# Designing a minibinder for pyridoxamine 5'-phosphate oxidase

The target is pyridoxamine 5'-phosphate oxidase from the TACK group.

Target sequence: MKIDNLKSSLAKETEIELVVTGRKSRKLIPRPVWFVLKGTELLLLPVTGTNSQWYKNILQDPRVKIKSKGQSITGKLHPIAGKKEVGEVIRLFEEKYGPRDIKRYYPNPNVAASLPLD

Starting binder: MELEKEFESIEEVEKAIEIFYEQGERIGARKYFEFLERYRRLRRREPRVRIRDLYDIVDALGLPDSLKEAIREVYLEAARR

All structures and binding outcomes here are computed rather than measured.

## Helix 2 and the middle of helix 1

Trial 1. Could the binder mutation R30H weaken the interaction?

Prediction: Unlikely; it should stay similar. In helix 2, binder R30 forms a salt bridge with target D101, hydrogen-bonds to target Y105 and rests against target W34 and Y105. Histidine keeps only the Y105 packing, suggesting that the other contacts add little. Only improvements carry forward, so the starting binder remains the parent sequence.

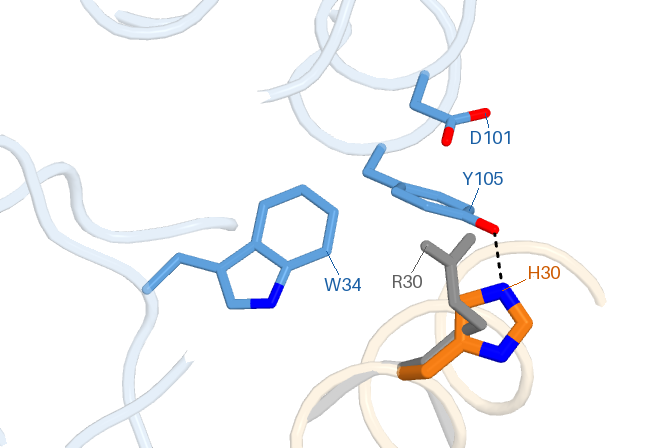
R30H beside target W34, D101 and Y105, with the old side chain gray, the new one orange and target residues blue. The close-ups each come from a single predicted structure, whose polar contacts are dashed; the description keeps to bonds found in a majority of the models.

Trial 2. How does the K15M and Y21E variant bind compared with the parent sequence?

Prediction: Far more weakly. In helix 1, M15 removes a positive charge near target K24 and only grazes target Q53. Binder Y21 lies against target R31 and P32, whereas glutamate gains a salt bridge to R31 but leaves P32. Losing the broad ring may outweigh the better charge pairing, though the two mutations are not separated here.

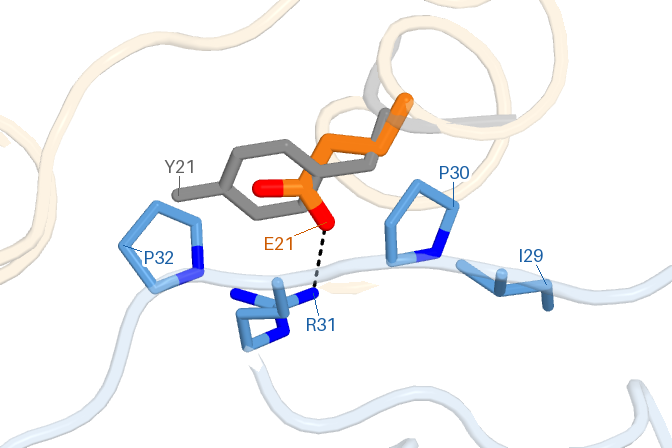
Y21E with target I29, P30, R31 and P32.

Trial 3. Is binding better after F33M, or not?

Prediction: Better, yes. Methionine in helix 2 meets the same target residues as phenylalanine: W34, V47, Y105 and Y106. Its flexible chain may fit this hydrophobic patch more comfortably. Nearby, binder A29 now reaches target V33, and binder E34 reaches target Y105. F33M joins the parent sequence.

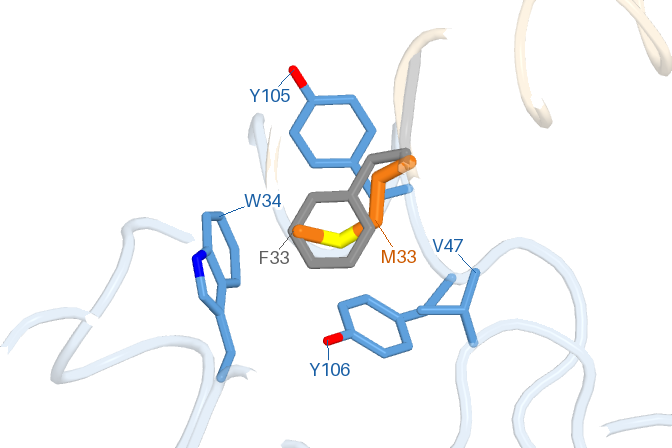
F33M among target W34, V47, Y105 and Y106.

Trial 4. How does R30L measure up to the parent sequence?

Prediction: It probably matches it, and is not kept. Leucine touches target Y105 but gives up the hydrogen bond there, along with the contacts to target W34 and D101. As with histidine, the salt bridge appears dispensable.

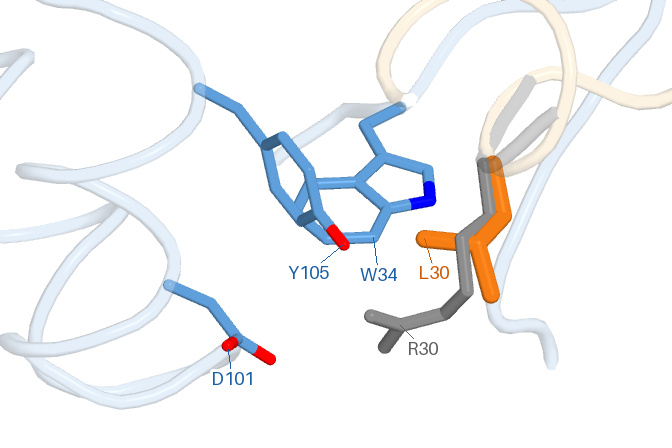
R30L near target W34, D101 and Y105.

## Along helix 1 and into the loop

Trial 5. Could E11Q loosen the binder's hold?

Prediction: Yes, it likely does. Binder E11 forms a salt bridge with target K56. Neutral glutamine instead hydrogen-bonds to the backbone of target N51 and leans on target Q53. Neighboring contacts shift too, and binder E18 loses target Q53 and N57. The charge pair may help position helix 1.

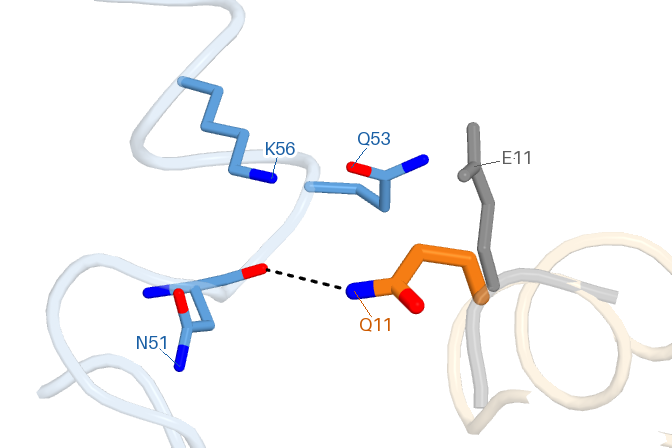
E11Q with target N51, Q53 and K56, the old binder overlaid on the new pose.

Trial 6. How tightly does the variant with R26F and R30Q bind?

Prediction: Much less tightly than the parent sequence. In the binder's loop, R26 pairs with target E17 and rests on target P30; phenylalanine does neither and merely brushes target E15. Binder Q30 retains target W34 and Y105 but loses D101. Since other replacements of R30 are tolerated, R26F is the likelier cause, although it is not tested alone.

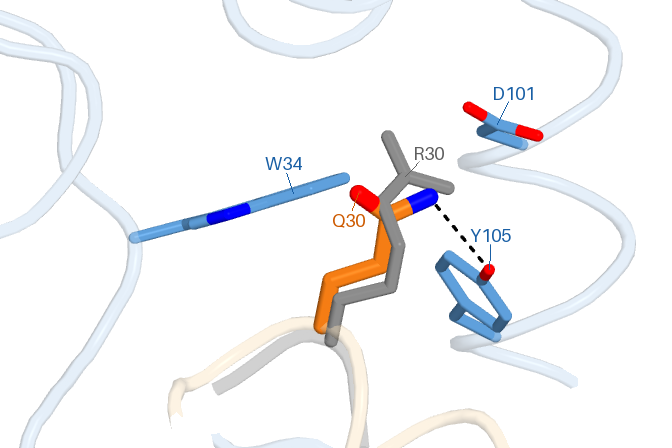
R30Q beside target W34, D101 and Y105.

Trial 7. Does K15H improve binding, or not?

Prediction: No, it makes it worse. Binder K15 only skims target Q53 in the parent sequence, and histidine finds no lasting contact, so the local change explains little. The cost may be indirect, as binder E11 loses its salt bridge to target K56 and binder E22 loses contact with target K27.

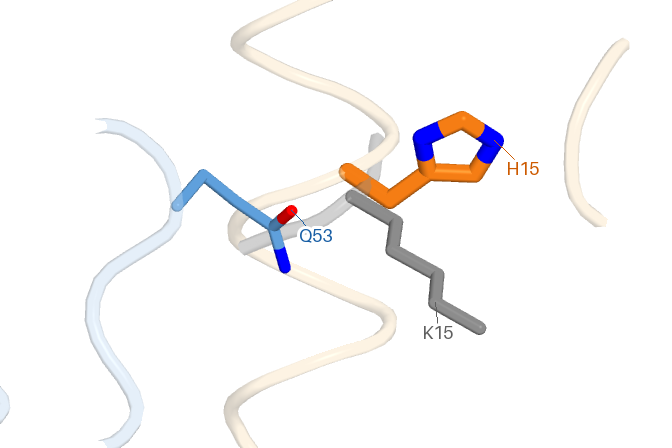
K15H near target Q53.

Trial 8. How does the binder fare with E18A and E22D?

Prediction: It probably falls far short of the parent sequence. Both glutamates lie against target I29. Binder E18 also touches target Q53 and hydrogen-bonds to N57, while binder E22 touches target K27 and hydrogen-bonds to S25. The shorter replacements hardly reach even I29, suggesting that length matters at one or both positions.

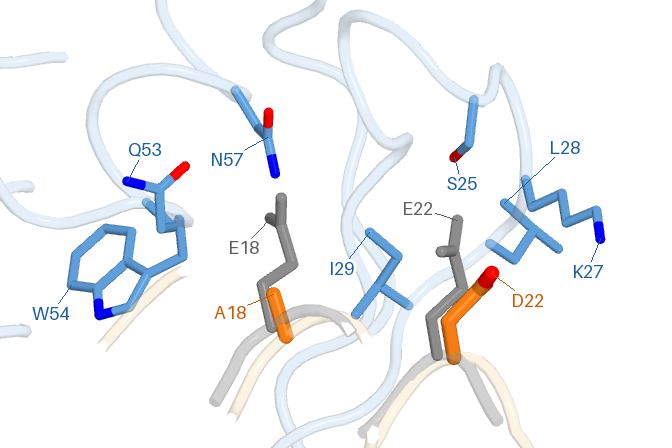
E18A and E22D with target S25, K27, I29, Q53 and N57.

Trial 9. Could Y21I weaken the interaction?

Prediction: Yes, likely by a large margin. Isoleucine stays on target R31 but trades target P32 for P30. Binder E18 and E22 also lose their hydrogen bonds to the target. Hydrophobicity alone seems insufficient: the flat tyrosine ring may seat this helix in a way that a short, branched chain cannot.

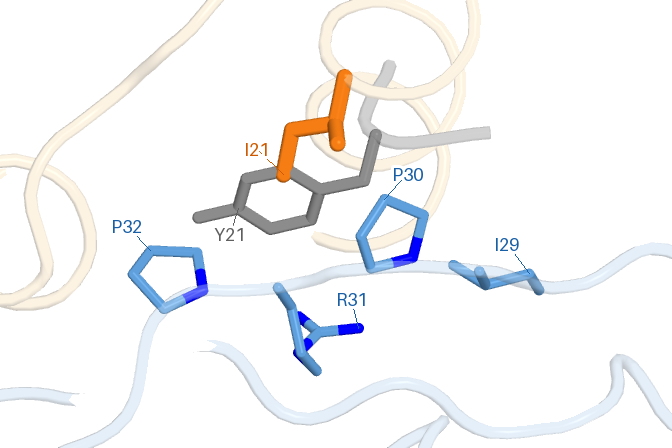
Y21I beside target I29, P30, R31 and P32.

## The loop and its flanking helices

Trial 10. How does the G28S and L36I variant bind compared with the parent sequence?

Prediction: More tightly. In the loop, serine, like glycine, only grazes target E15 and P32. In helix 2, isoleucine keeps leucine's contact with target V47 and adds T48. Binder A29 settles against target E15 and P32, and the backbone of binder R30 hydrogen-bonds to that same E15, although binder Y32 loses its hydrogen bond to target R31. Closer packing may explain the gain, but neither mutation can be credited alone. Both join F33M in the parent sequence.

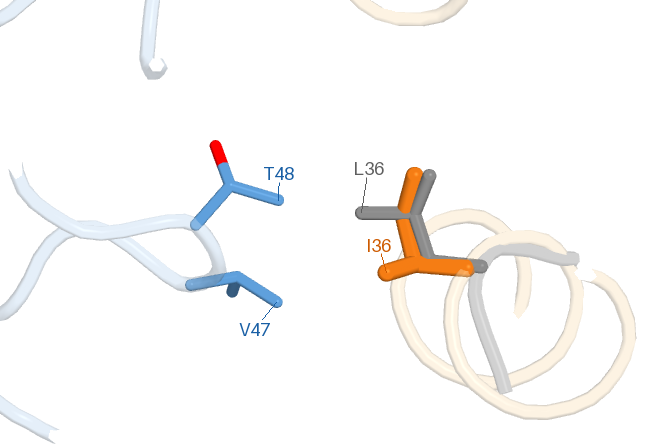
L36I with target V47 and T48.

Trial 11. Is binding better after E22T?

Prediction: Not better; about the same. This helix 1 threonine loses the hydrogen bond to target S25 and scarcely meets target K27 and I29. Those contacts therefore look optional. The loss in trial 8 may owe more to E18A, to aspartate in particular, or to shortening both side chains together.

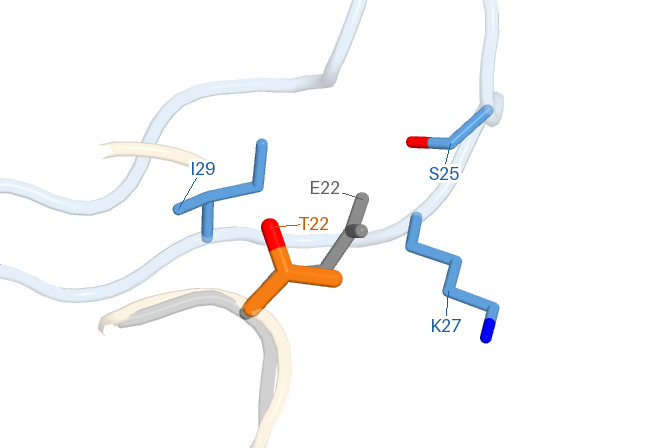
E22T near target S25, K27 and I29.

## Helix 2 opposite target R104

Trial 12. How do K5L and E37D affect the binder?

Prediction: The variant probably matches the parent sequence. Binder position 5 makes no lasting target contact with either side chain. At position 37, the shorter aspartate still touches target R104 but loses the salt bridge, with no evident net cost.

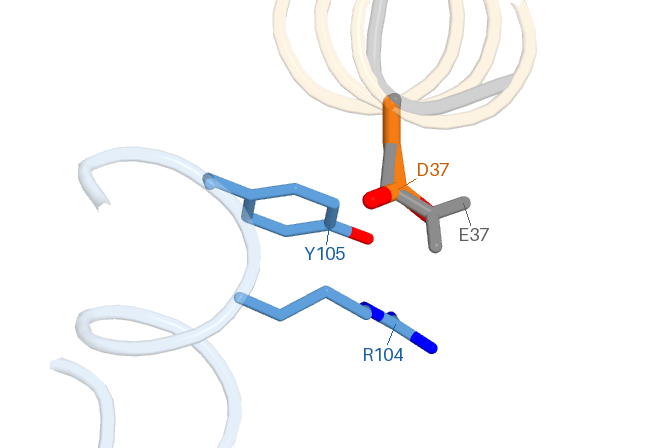
E37D beside target R104 and Y105.

Trial 13. Could E37D together with R45E weaken binding?

Prediction: Unlikely; it should change little. Here aspartate keeps both the packing and the salt bridge with target R104. The charge reversal at binder position 45 lies outside the contact surface, which may be why it is tolerated.

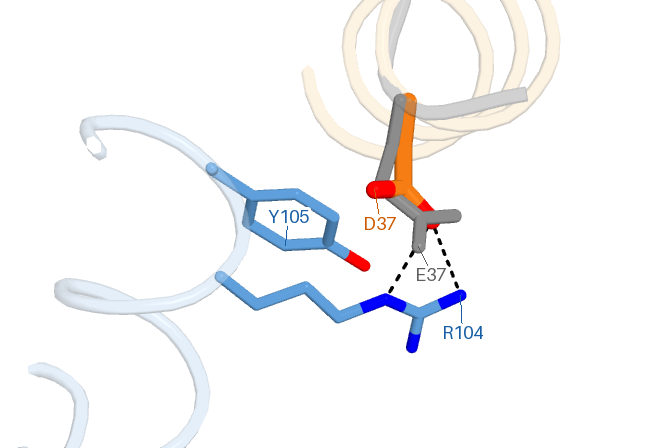
E37D with target R104 and Y105.

Trial 14. How does the variant with E37D and R43K bind?

Prediction: Much as the parent sequence does. Aspartate again pairs with target R104 and also touches target Y105, while binder position 43 stays positive and out of contact. All three E37D variants fare alike, with or without the salt bridge, and none carries forward.

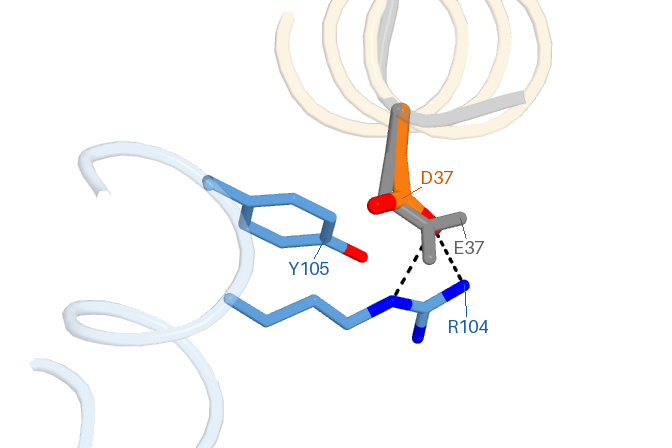
E37D near target R104 and Y105.

## Helix 1 and the start of helix 2

Trial 15. Does E11D make binding better, or not?

Prediction: Not better; essentially unchanged. Aspartate is shorter than glutamate but preserves the salt bridge with target K56. Set beside E11Q, which keeps the length and removes the charge, this suggests that charge is what counts here.

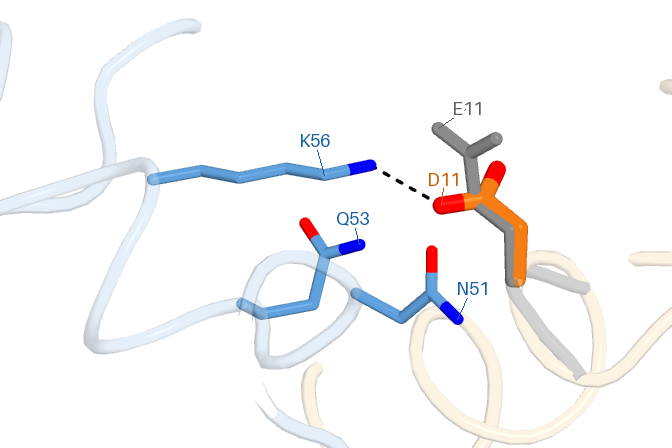
E11D with target N51, Q53 and K56.

Trial 16. How does the binder perform with Y21E and A29R?

Prediction: It probably underperforms the parent sequence. Binder E21 again forms a salt bridge with target R31 and leaves target P32. At the start of helix 2, arginine loses alanine's contacts with target E15, but reaches target W34 and hydrogen-bonds to target Y106 and the backbone of P32. Meanwhile, binder R30 loses target E15 and W34, and binder M33 loses target Y106. The added bonds apparently fail to offset the missing ring and displaced contacts.

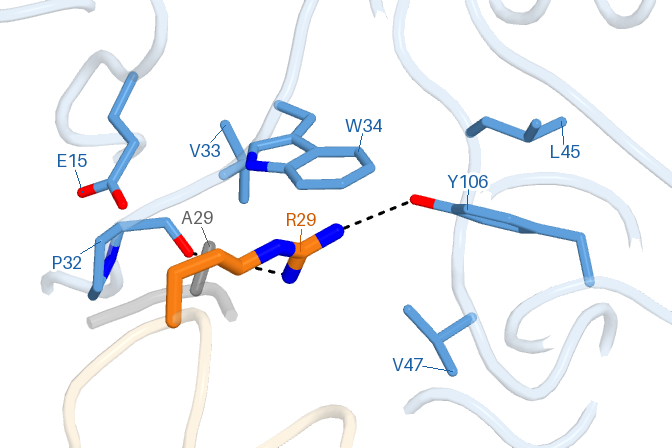
A29R among target E15, P32, V33, W34 and Y106.

Trial 17. Could I17L and R38G weaken the interaction?

Prediction: Unlikely; it should stay similar, so the parent sequence stands. Binder I17 only brushes target R31, and neither L17 nor either residue at position 38 holds a target contact. Elsewhere, binder E37 loses its salt bridge to target R104 and binder Y21 slips off target P32. Contact with P32 alone is thus unlikely to explain the value of tyrosine.

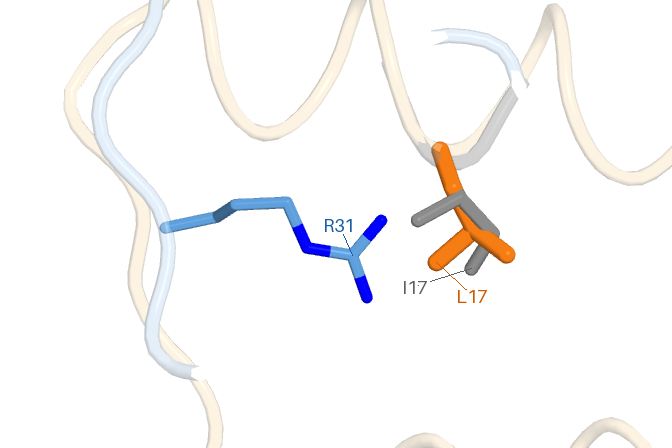
I17L near target R31.

## The whole interface

The best design carries G28S, F33M and L36I. It is predicted to bind far better than the starting binder, and its interface is modelled with confidence.

Final binder: MELEKEFESIEEVEKAIEIFYEQGERISARKYMEFIERYRRLRRREPRVRIRDLYDIVDALGLPDSLKEAIREVYLEAARR

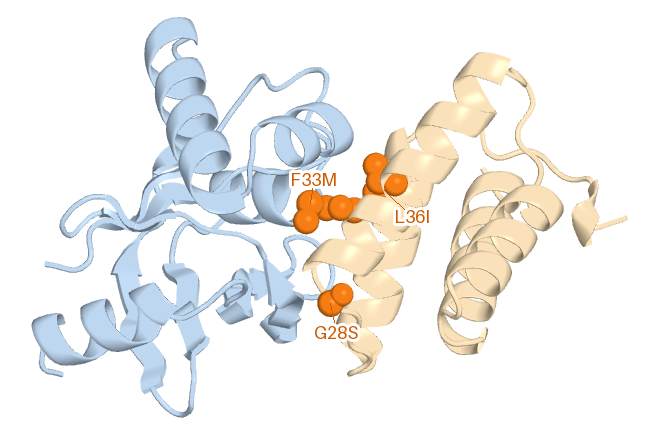
The final complex, with the target pale blue, the binder pale orange and side chains that differ from the start as orange spheres.

On binder helix 2, the predictions favor well-fitted hydrophobic side chains: methionine at 33 against target W34, V47, Y105 and Y106, and isoleucine at 36 against target V47 and T48, the latter tested only with serine at 28. On helix 1, they favor an acid at 11 facing target K56 and tyrosine at 21 against target R31. Lysine at 15 is preferred to histidine, for unclear reasons.

Paired mutations suggest, less firmly, keeping glutamate at binder position 18 to reach target I29, Q53 and N57, and arginine at 26 to pair with target E17. There is more latitude at binder position 30 (histidine or leucine), 22 (threonine) and 37 (aspartate).

The predictions argue against neutralizing binder E11, replacing the Y21 ring with glutamate or isoleucine, shortening E18 and E22 together, or combining R26F with R30Q. They favor a close hydrophobic fit supported by a few particular charge pairs, and an extra salt bridge is no guarantee of a gain.